A phenylalanine, next to a proline in a loop of the target, was the landmark of this site, nestled against the starting nanobody's framework and long third binding loop (CDR3). The target was a SpoVT-AbrB domain-containing protein.

Target sequence: MSGDKKKKTKRTVKGQLVLKTFARTTKSESLGVYLQTAEESFLIRPAAGNPFMDNPLAALAGKFIEATGRKSDYVFFADSWKEIPEDEAR

Starting nanobody: QVQLVESGGGLVQPGGSLRLSCAASGRIFSLIMINWVRQPPGKGLEWVSGIMWSDDFDVYADSVEGRFTIIRDNDKKMVYLQMTSLKTEDTAVYYCAKDDVRSVLRSSRHLSEGQGTQVTVSS

Predicted starting complex, target first:
Amino acid sequence: MSGDKKKKTKRTVKGQLVLKTFARTTKSESLGVYLQTAEESFLIRPAAGNPFMDNPLAALAGKFIEATGRKSDYVFFADSWKEIPEDEAR
Amino acid sequence: QVQLVESGGGLVQPGGSLRLSCAASGRIFSLIMINWVRQPPGKGLEWVSGIMWSDDFDVYADSVEGRFTIIRDNDKKMVYLQMTSLKTEDTAVYYCAKDDVRSVLRSSRHLSEGQGTQVTVSS
């Protein structure tokens, strides 16, 4: 077996934060934070975790952000983010 | 439901190495992250590292990056924490925990069902 480990490349993304359900219900347990970019929409959360802390990006829902991090599966793990004006989100 | 049990703690000298094990049982879906958290004596819980169940995406707290490596073995349903260059500040009870990465809410109240595993770094 190769044991091959493929590193994810860091990248910067811009878009609008939105809350969406991911289990076809409106229960809070089924809400995720998504970043909507010009080309796609994906889940986003901080890369560093505290298992007792909710996703702080939820408080920025509706805002436009720029984030730097790595994507795994359909989730972007952000190392950093900042709010940006809508015209900078493209 | 996923149940997690950790083991492998012990007494080591500063600069030493130790590997912790987290055994998973039950059903695991791809968007679960397995995390190591620790509780130093007299302090609250501190996140250490996490790895996605579906791939080798791993992440580390600044205080352990470069010294600790999280490793996944899906076939054995195991996650390991390989610790090297241990310091006295790494002394803690270590727990593994699952996290549904899709959710606004952390499912973090589900620490492992074990009592944790004690790591003591002392001369």

However believable, the structures and binding effects described here were all computed, not measured. Numbering runs sequentially along each chain, without an antibody scheme. Swapped residues always belong to the binder, and the residues they touch to the target. The incumbent is the best design so far.

## Candidate 1

In CDR3, Arg102 to Tyr and Ser103 to Thr changed two residues resting on Phe22, with the arginine also reaching Leu43. The pair was predicted to be harmless but no improvement, so the starting design stayed. Tyr102 kept Phe22 and exchanged Leu43 for Ser30, while Thr103 only grazed target Leu31, perhaps an even trade overall.

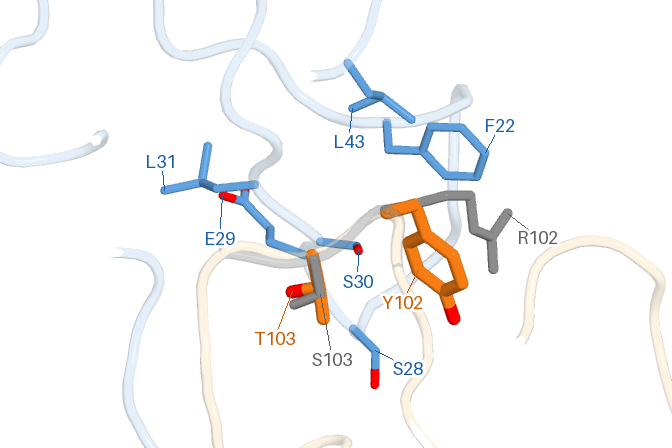
Arg102 to Tyr and Ser103 to Thr near target Phe22 and Leu43, with old side chains gray, new ones orange and target residues blue. Each close-up shows one of several predicted models, with close polar atoms joined by dashes; some don't hold up in repeat predictions, and the text doesn't count them.

## Candidate 2

Val104 to Asp replaced a residue lying against target Leu31, Gly32 and Ala58, and Ser108 to Asp one against Pro51 and Phe52. Both originals also made backbone hydrogen bonds. Predicted affinity decreased sharply, and no reliable binding mode emerged. Burying carboxylates on these largely nonpolar surfaces was probably costly.

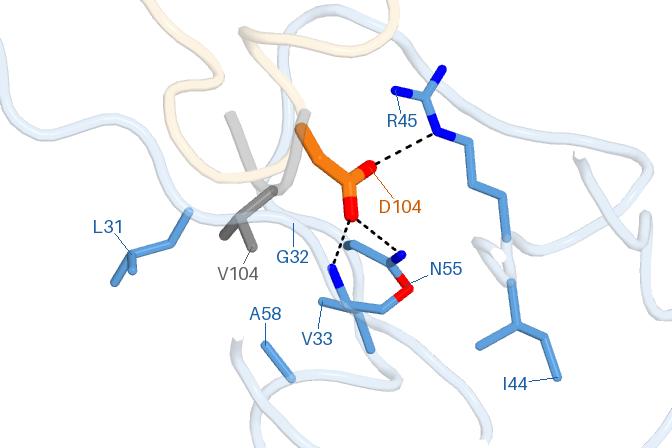
Val104 to Asp among target Leu31, Gly32, Asn55 and Ala58.

## Candidate 3

Asp58 to Trp, Arg106 to Lys and Leu111 to Pro came together. Asp58 had bonded to Arg70 through its backbone, Arg106 had touched Pro51 and Met53, and Leu111 had lacked a steady partner. The set was predicted to be advantageous and became the incumbent. Trp58 met Lys5, and Lys106, still near the like-charged Arg45, contacted Phe52, Met53 and Asp54. Binder Pro111, Val37 and Ala97 also gathered around Phe52. Enclosing that ring may have helped, though no swap was tested alone.

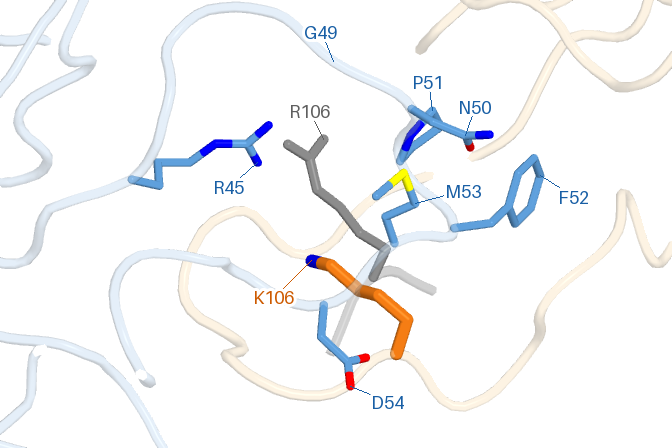
Arg106 to Lys beside target Arg45, Phe52, Met53 and Asp54.

## Candidate 4

Asp99 to Asn removed the charge paired with Arg45, Val101 to Leu enlarged a residue on Val75 and Phe77, and Ser108 to Arg replaced one brushing Phe52. The combination was expected to reduce affinity greatly. It could not be placed with confidence, plausibly because of the lost salt bridge or crowding at binder position 101.

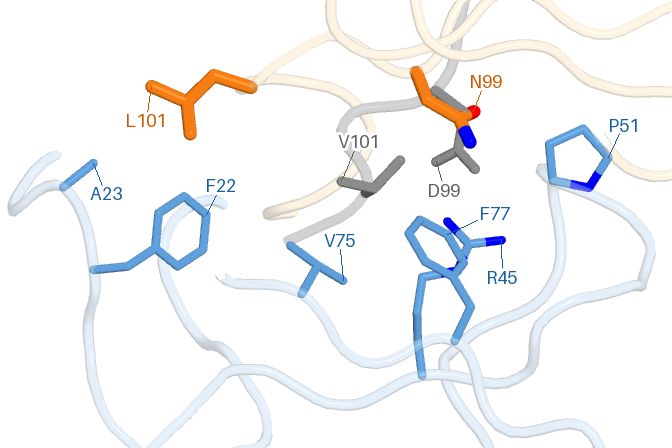
Val101 to Leu and Asp99 to Asn, laid onto the earlier pose near target Arg45, Val75 and Phe77.

## Candidate 5

Trp58 to Tyr shrank the ring lying on Lys5, while Asp100 to Tyr added a ring where the aspartate had skimmed Phe22. This was predicted to be severely damaging. With no trustworthy complex to inspect, the two effects could not be separated.

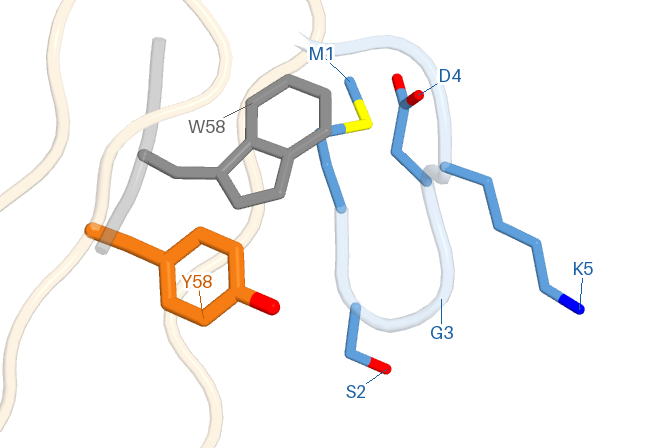
Trp58 to Tyr beside target Met1 through Lys5.

## Candidate 6

The swaps were Asp55 to Glu, Asp99 to Ile and Ser103 to Asp. The original aspartates had formed salt bridges with Lys8 and Arg45 respectively, and the serine had bonded to the Glu29 backbone. Predicted affinity decreased steeply, leaving no dependable pose. As in candidate 4, target Arg45 lost its acidic partner, a suggestive but unisolated cause.

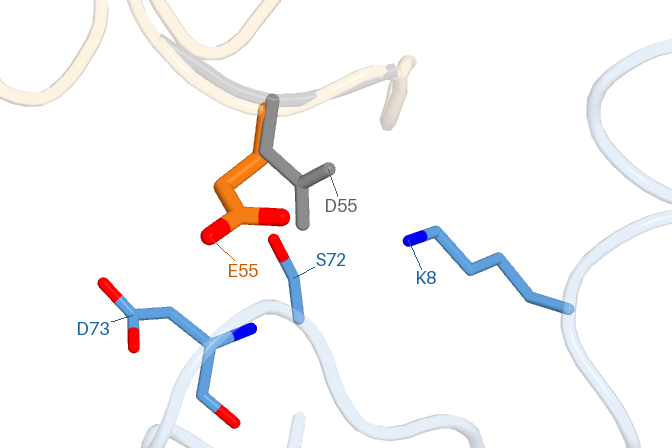
Asp55 to Glu, laid onto the earlier pose near target Lys8, Ser72 and Asp73.

## Candidate 7

Asp100 to Phe, alone, changed a residue in only glancing contact with Phe22. It was predicted to be very harmful, and no convincing complex formed. So faint a contact did not explain the loss. The aspartate may have supported the shape of CDR3, or a ring may not have fitted, and either would also account for candidate 5.

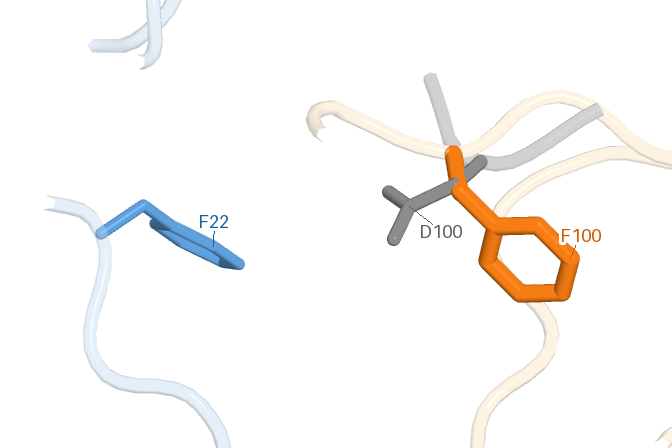
Asp100 to Phe next to target Phe22.

## Candidate 8

Trp58 to Thr took the indole off Lys5, and Val101 to Phe enlarged the side chain on Val75 and Phe77. Together they were expected to reduce affinity. Thr58 scarcely reached Arg70. Phe101 kept both partners and added Arg45, but the nanobody shifted, and binder Val104 lost Gly32 and its backbone bond to Asn55. The extra bulk may have levered CDR3 out of place.

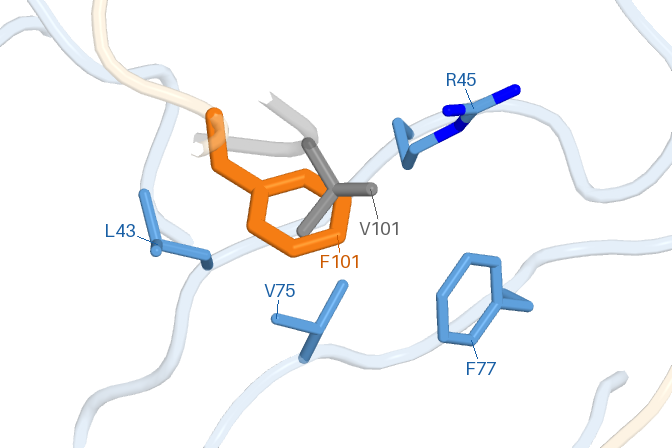
Val101 to Phe among target Leu43, Arg45, Val75 and Phe77.

## Candidate 9

Leu105 to Arg introduced a charge where leucine had touched Ser28 and Asp54. Predicted affinity increased, and the swap was carried forward. Arg105 lay against Asp54, and binder Ser108 settled onto Phe52. A long polar side chain probably suited this acidic neighbour better, although no salt bridge appeared between them.

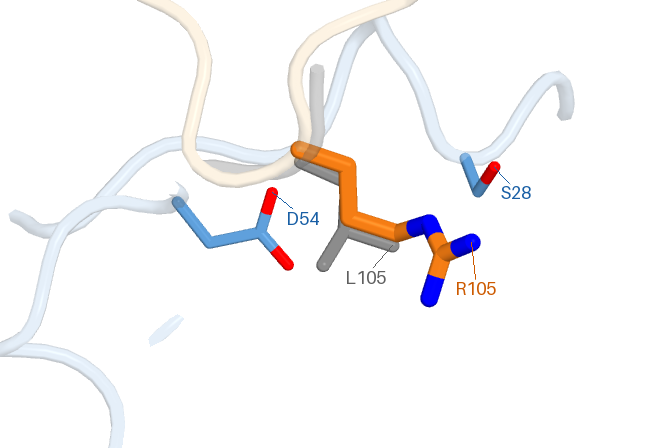
Leu105 to Arg near target Ser28 and Asp54.

## Candidate 10

Phe57 to Leu, Trp58 to Ser and Arg109 to Ser all shortened side chains. Phe57 had covered Lys8, Arg70, Ser72 and Phe77, Trp58 had lain along Lys5 through Lys7, and Arg109 had paired with Asp54. The trio was predicted to be highly damaging. Leu57 retained only Arg70 and Phe77, and the serines hardly touched anything. Lost aromatic packing and the missing salt bridge could both have contributed.

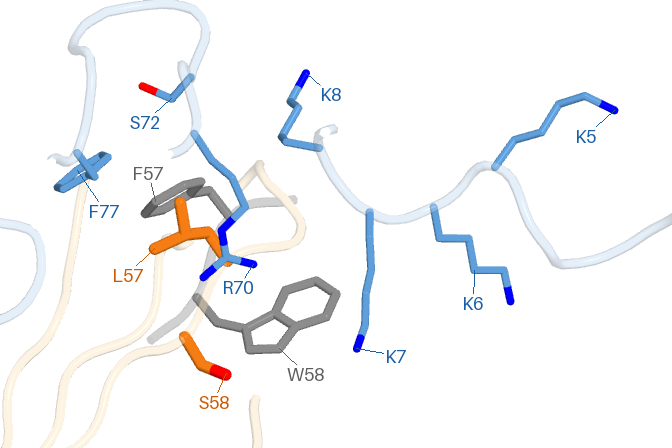
Phe57 to Leu and Trp58 to Ser near target Lys5 through Lys8, Arg70 and Phe77.

## Candidate 11

Arg102 to Phe altered the contact with Phe22 and Leu43, while His110 to Val and Pro111 to Met replaced residues touching Phe52, the histidine only lightly. These swaps were predicted to be harmful. Phe102 kept the same partners, but Val110 had no steady contact and Met111 moved to Pro51. A looser enclosure of Phe52 was a possible cause.

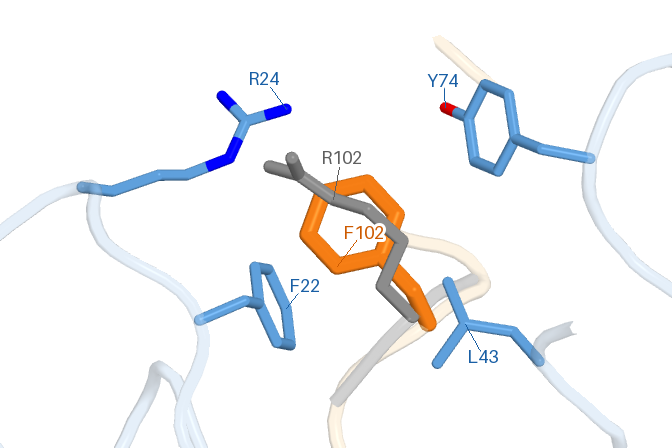
Arg102 to Phe beside target Phe22 and Leu43.

## Candidate 12

Asn35 to Tyr changed a residue against Pro51, and Ser103 to Thr one that grazed Phe22 and nearby residues. The pair was predicted to be tolerated, without gain, so the incumbent stood. Tyr35 reached Pro51 and Phe52, and Thr103 met Phe22 and Arg24. Binder Arg109 lost its salt bridge to Asp54, however, perhaps cancelling the added packing.

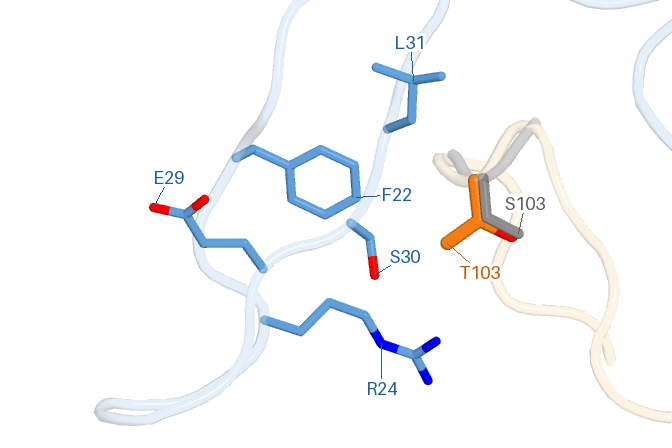
Ser103 to Thr near target Phe22 and Arg24.

## Candidate 13

Binder Leu31 to Trp came with Arg105 to Tyr and Ser108 to Arg. The leucine had rested on Asp73 and Tyr74, the arginine on Asp54, and the serine on Phe52. The set was expected to enhance affinity and became the incumbent. Trp31 merely brushed Tyr74, Arg108 stayed on Phe52, and Tyr105 spanned target Leu31 and Asp54, a possible source of the gain. Arg108 was acceptable here, which pointed suspicion at the other swaps in candidate 4.

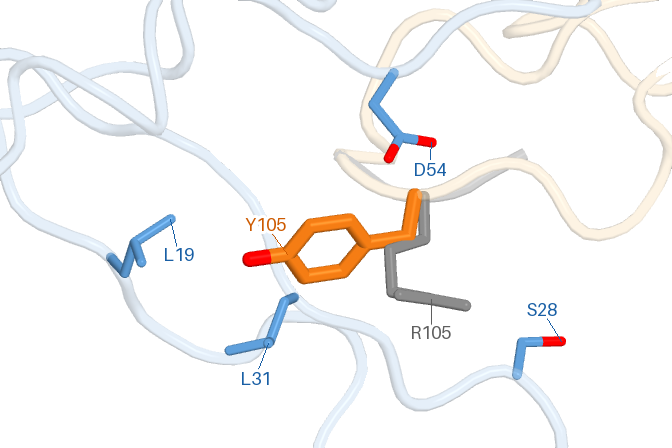
Arg105 to Tyr near target Leu31 and Asp54.

## Candidate 14

Phe57 to Lys replaced the ring against Arg70 and Phe77, and Lys98 to Ile a residue just within reach of Pro51. A large decrease in predicted affinity followed. Lys57 kept Phe77 and bonded to the Ala47 backbone, but the pose moved, taking binder Met33 off Phe77 and binder Asn35 and Val37 off Pro51. As in candidate 10, losing the ring may have mattered, though Ile98 could also have disturbed the base of CDR3.

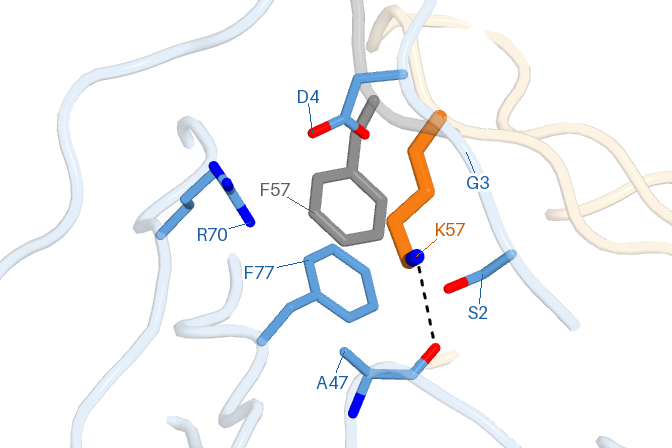
Phe57 to Lys among target Ala47, Arg70 and Phe77.

## Candidate 15

Trp31 to Leu and Tyr105 to Arg restored earlier residues, alongside His110 to Tyr. Tyr105 had lain on target Leu31 and Asp54, while Trp31 had skimmed Tyr74 and His110 had skimmed Phe52. The changes were predicted to be damaging. Binder Leu31 regained Asp73 and Tyr110 remained peripheral, but Arg105 hardly met Asp54, and binder Arg109 lost its salt bridge there. A weaker hold around Asp54 may have been responsible.

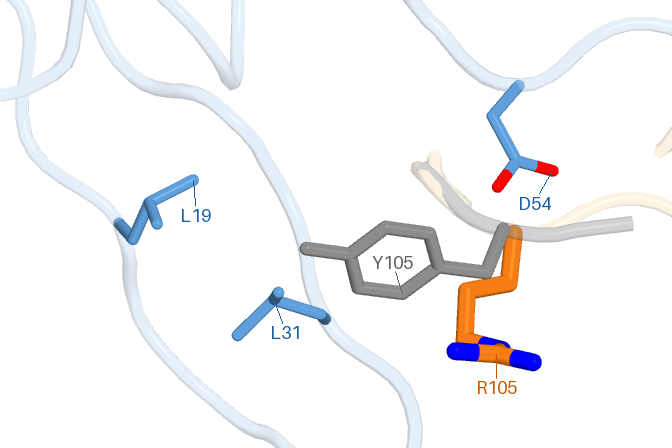
Tyr105 to Arg near target Leu19, Leu31 and Asp54.

## Candidate 16

Asp55 to Met and Asp56 to Tyr removed two charges from the second binding loop. Asp55 had paired with Lys8 but sat close to the like-charged Asp73, and Asp56 had only grazed Lys5 and Lys8. The pair was predicted to be helpful and was kept. Met55 lay along Ser72 through Val75. Tyr56 touched Met1, Lys6 and Lys8, with hydrogen bonds to Lys6 and Ser72. Relieved repulsion and added packing probably outweighed the lost salt bridge and the separation of binder Tyr105 from target Leu31.

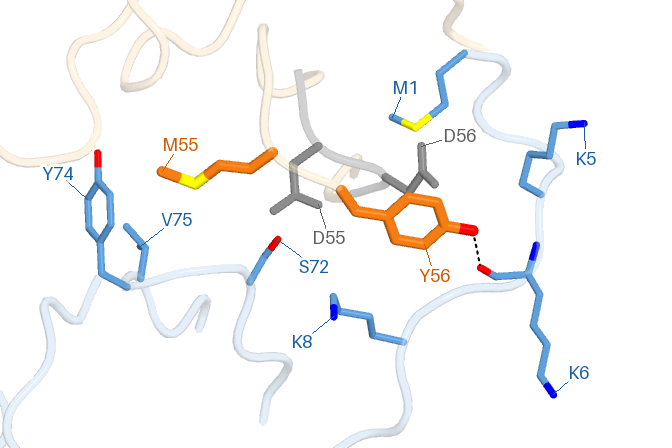
Asp55 to Met and Asp56 to Tyr near target Met1, Lys6, Lys8, Ser72 and Val75.

## The resulting design

Candidate 16 was the best overall, with a confidently modelled interface and a large predicted improvement over the start. It carried Trp31, Met55, Tyr56, Trp58, Tyr105, Lys106, Arg108 and Pro111.

Final sequence: QVQLVESGGGLVQPGGSLRLSCAASGRIFSWIMINWVRQPPGKGLEWVSGIMWSMYFWVYADSVEGRFTIIRDNDKKMVYLQMTSLKTEDTAVYYCAKDDVRSVYKSRRHPSEGQGTQVTVSS

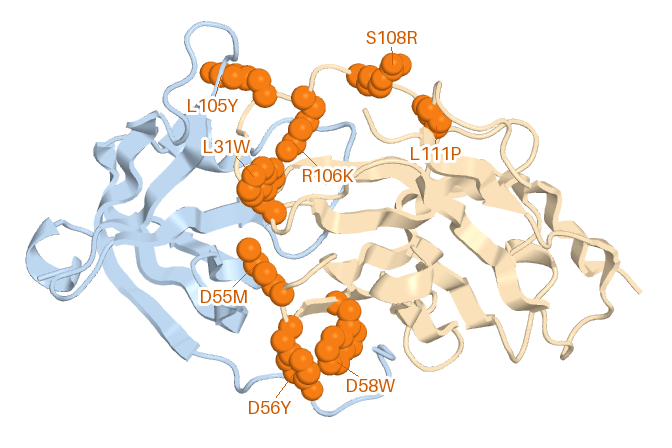
The whole final complex, with the target pale blue, the binder pale orange and side chains differing from the start as orange spheres.

## What the target wanted

The predictions favored a largely nonpolar enclosure for target Pro51 and Phe52, built from binder Val37, Leu45, Ala97 and Pro111 and edged by Lys106 and Arg108. In CDR3 they favored acidic Asp99 opposite target Arg45, compact valines at 101 and 104, and basic Arg109 opposite target Asp54. Position 105 appeared to suit a large side chain with a polar tip.

Around the second loop, they favored neutral Met55 followed by aromatics at 56, 57 and 58, covering the target's Arg70 to Phe77 stretch and lysine-rich N-terminus. That tail may be flexible, so its contacts deserve caution.

The predictions argued against a ring at binder position 100, the only penalty isolated by a single swap. Grouped swaps also disfavored acids at 104 and 108, neutralizing Asp99, enlarging Val101, and trimming Phe57, Trp58 or Arg109.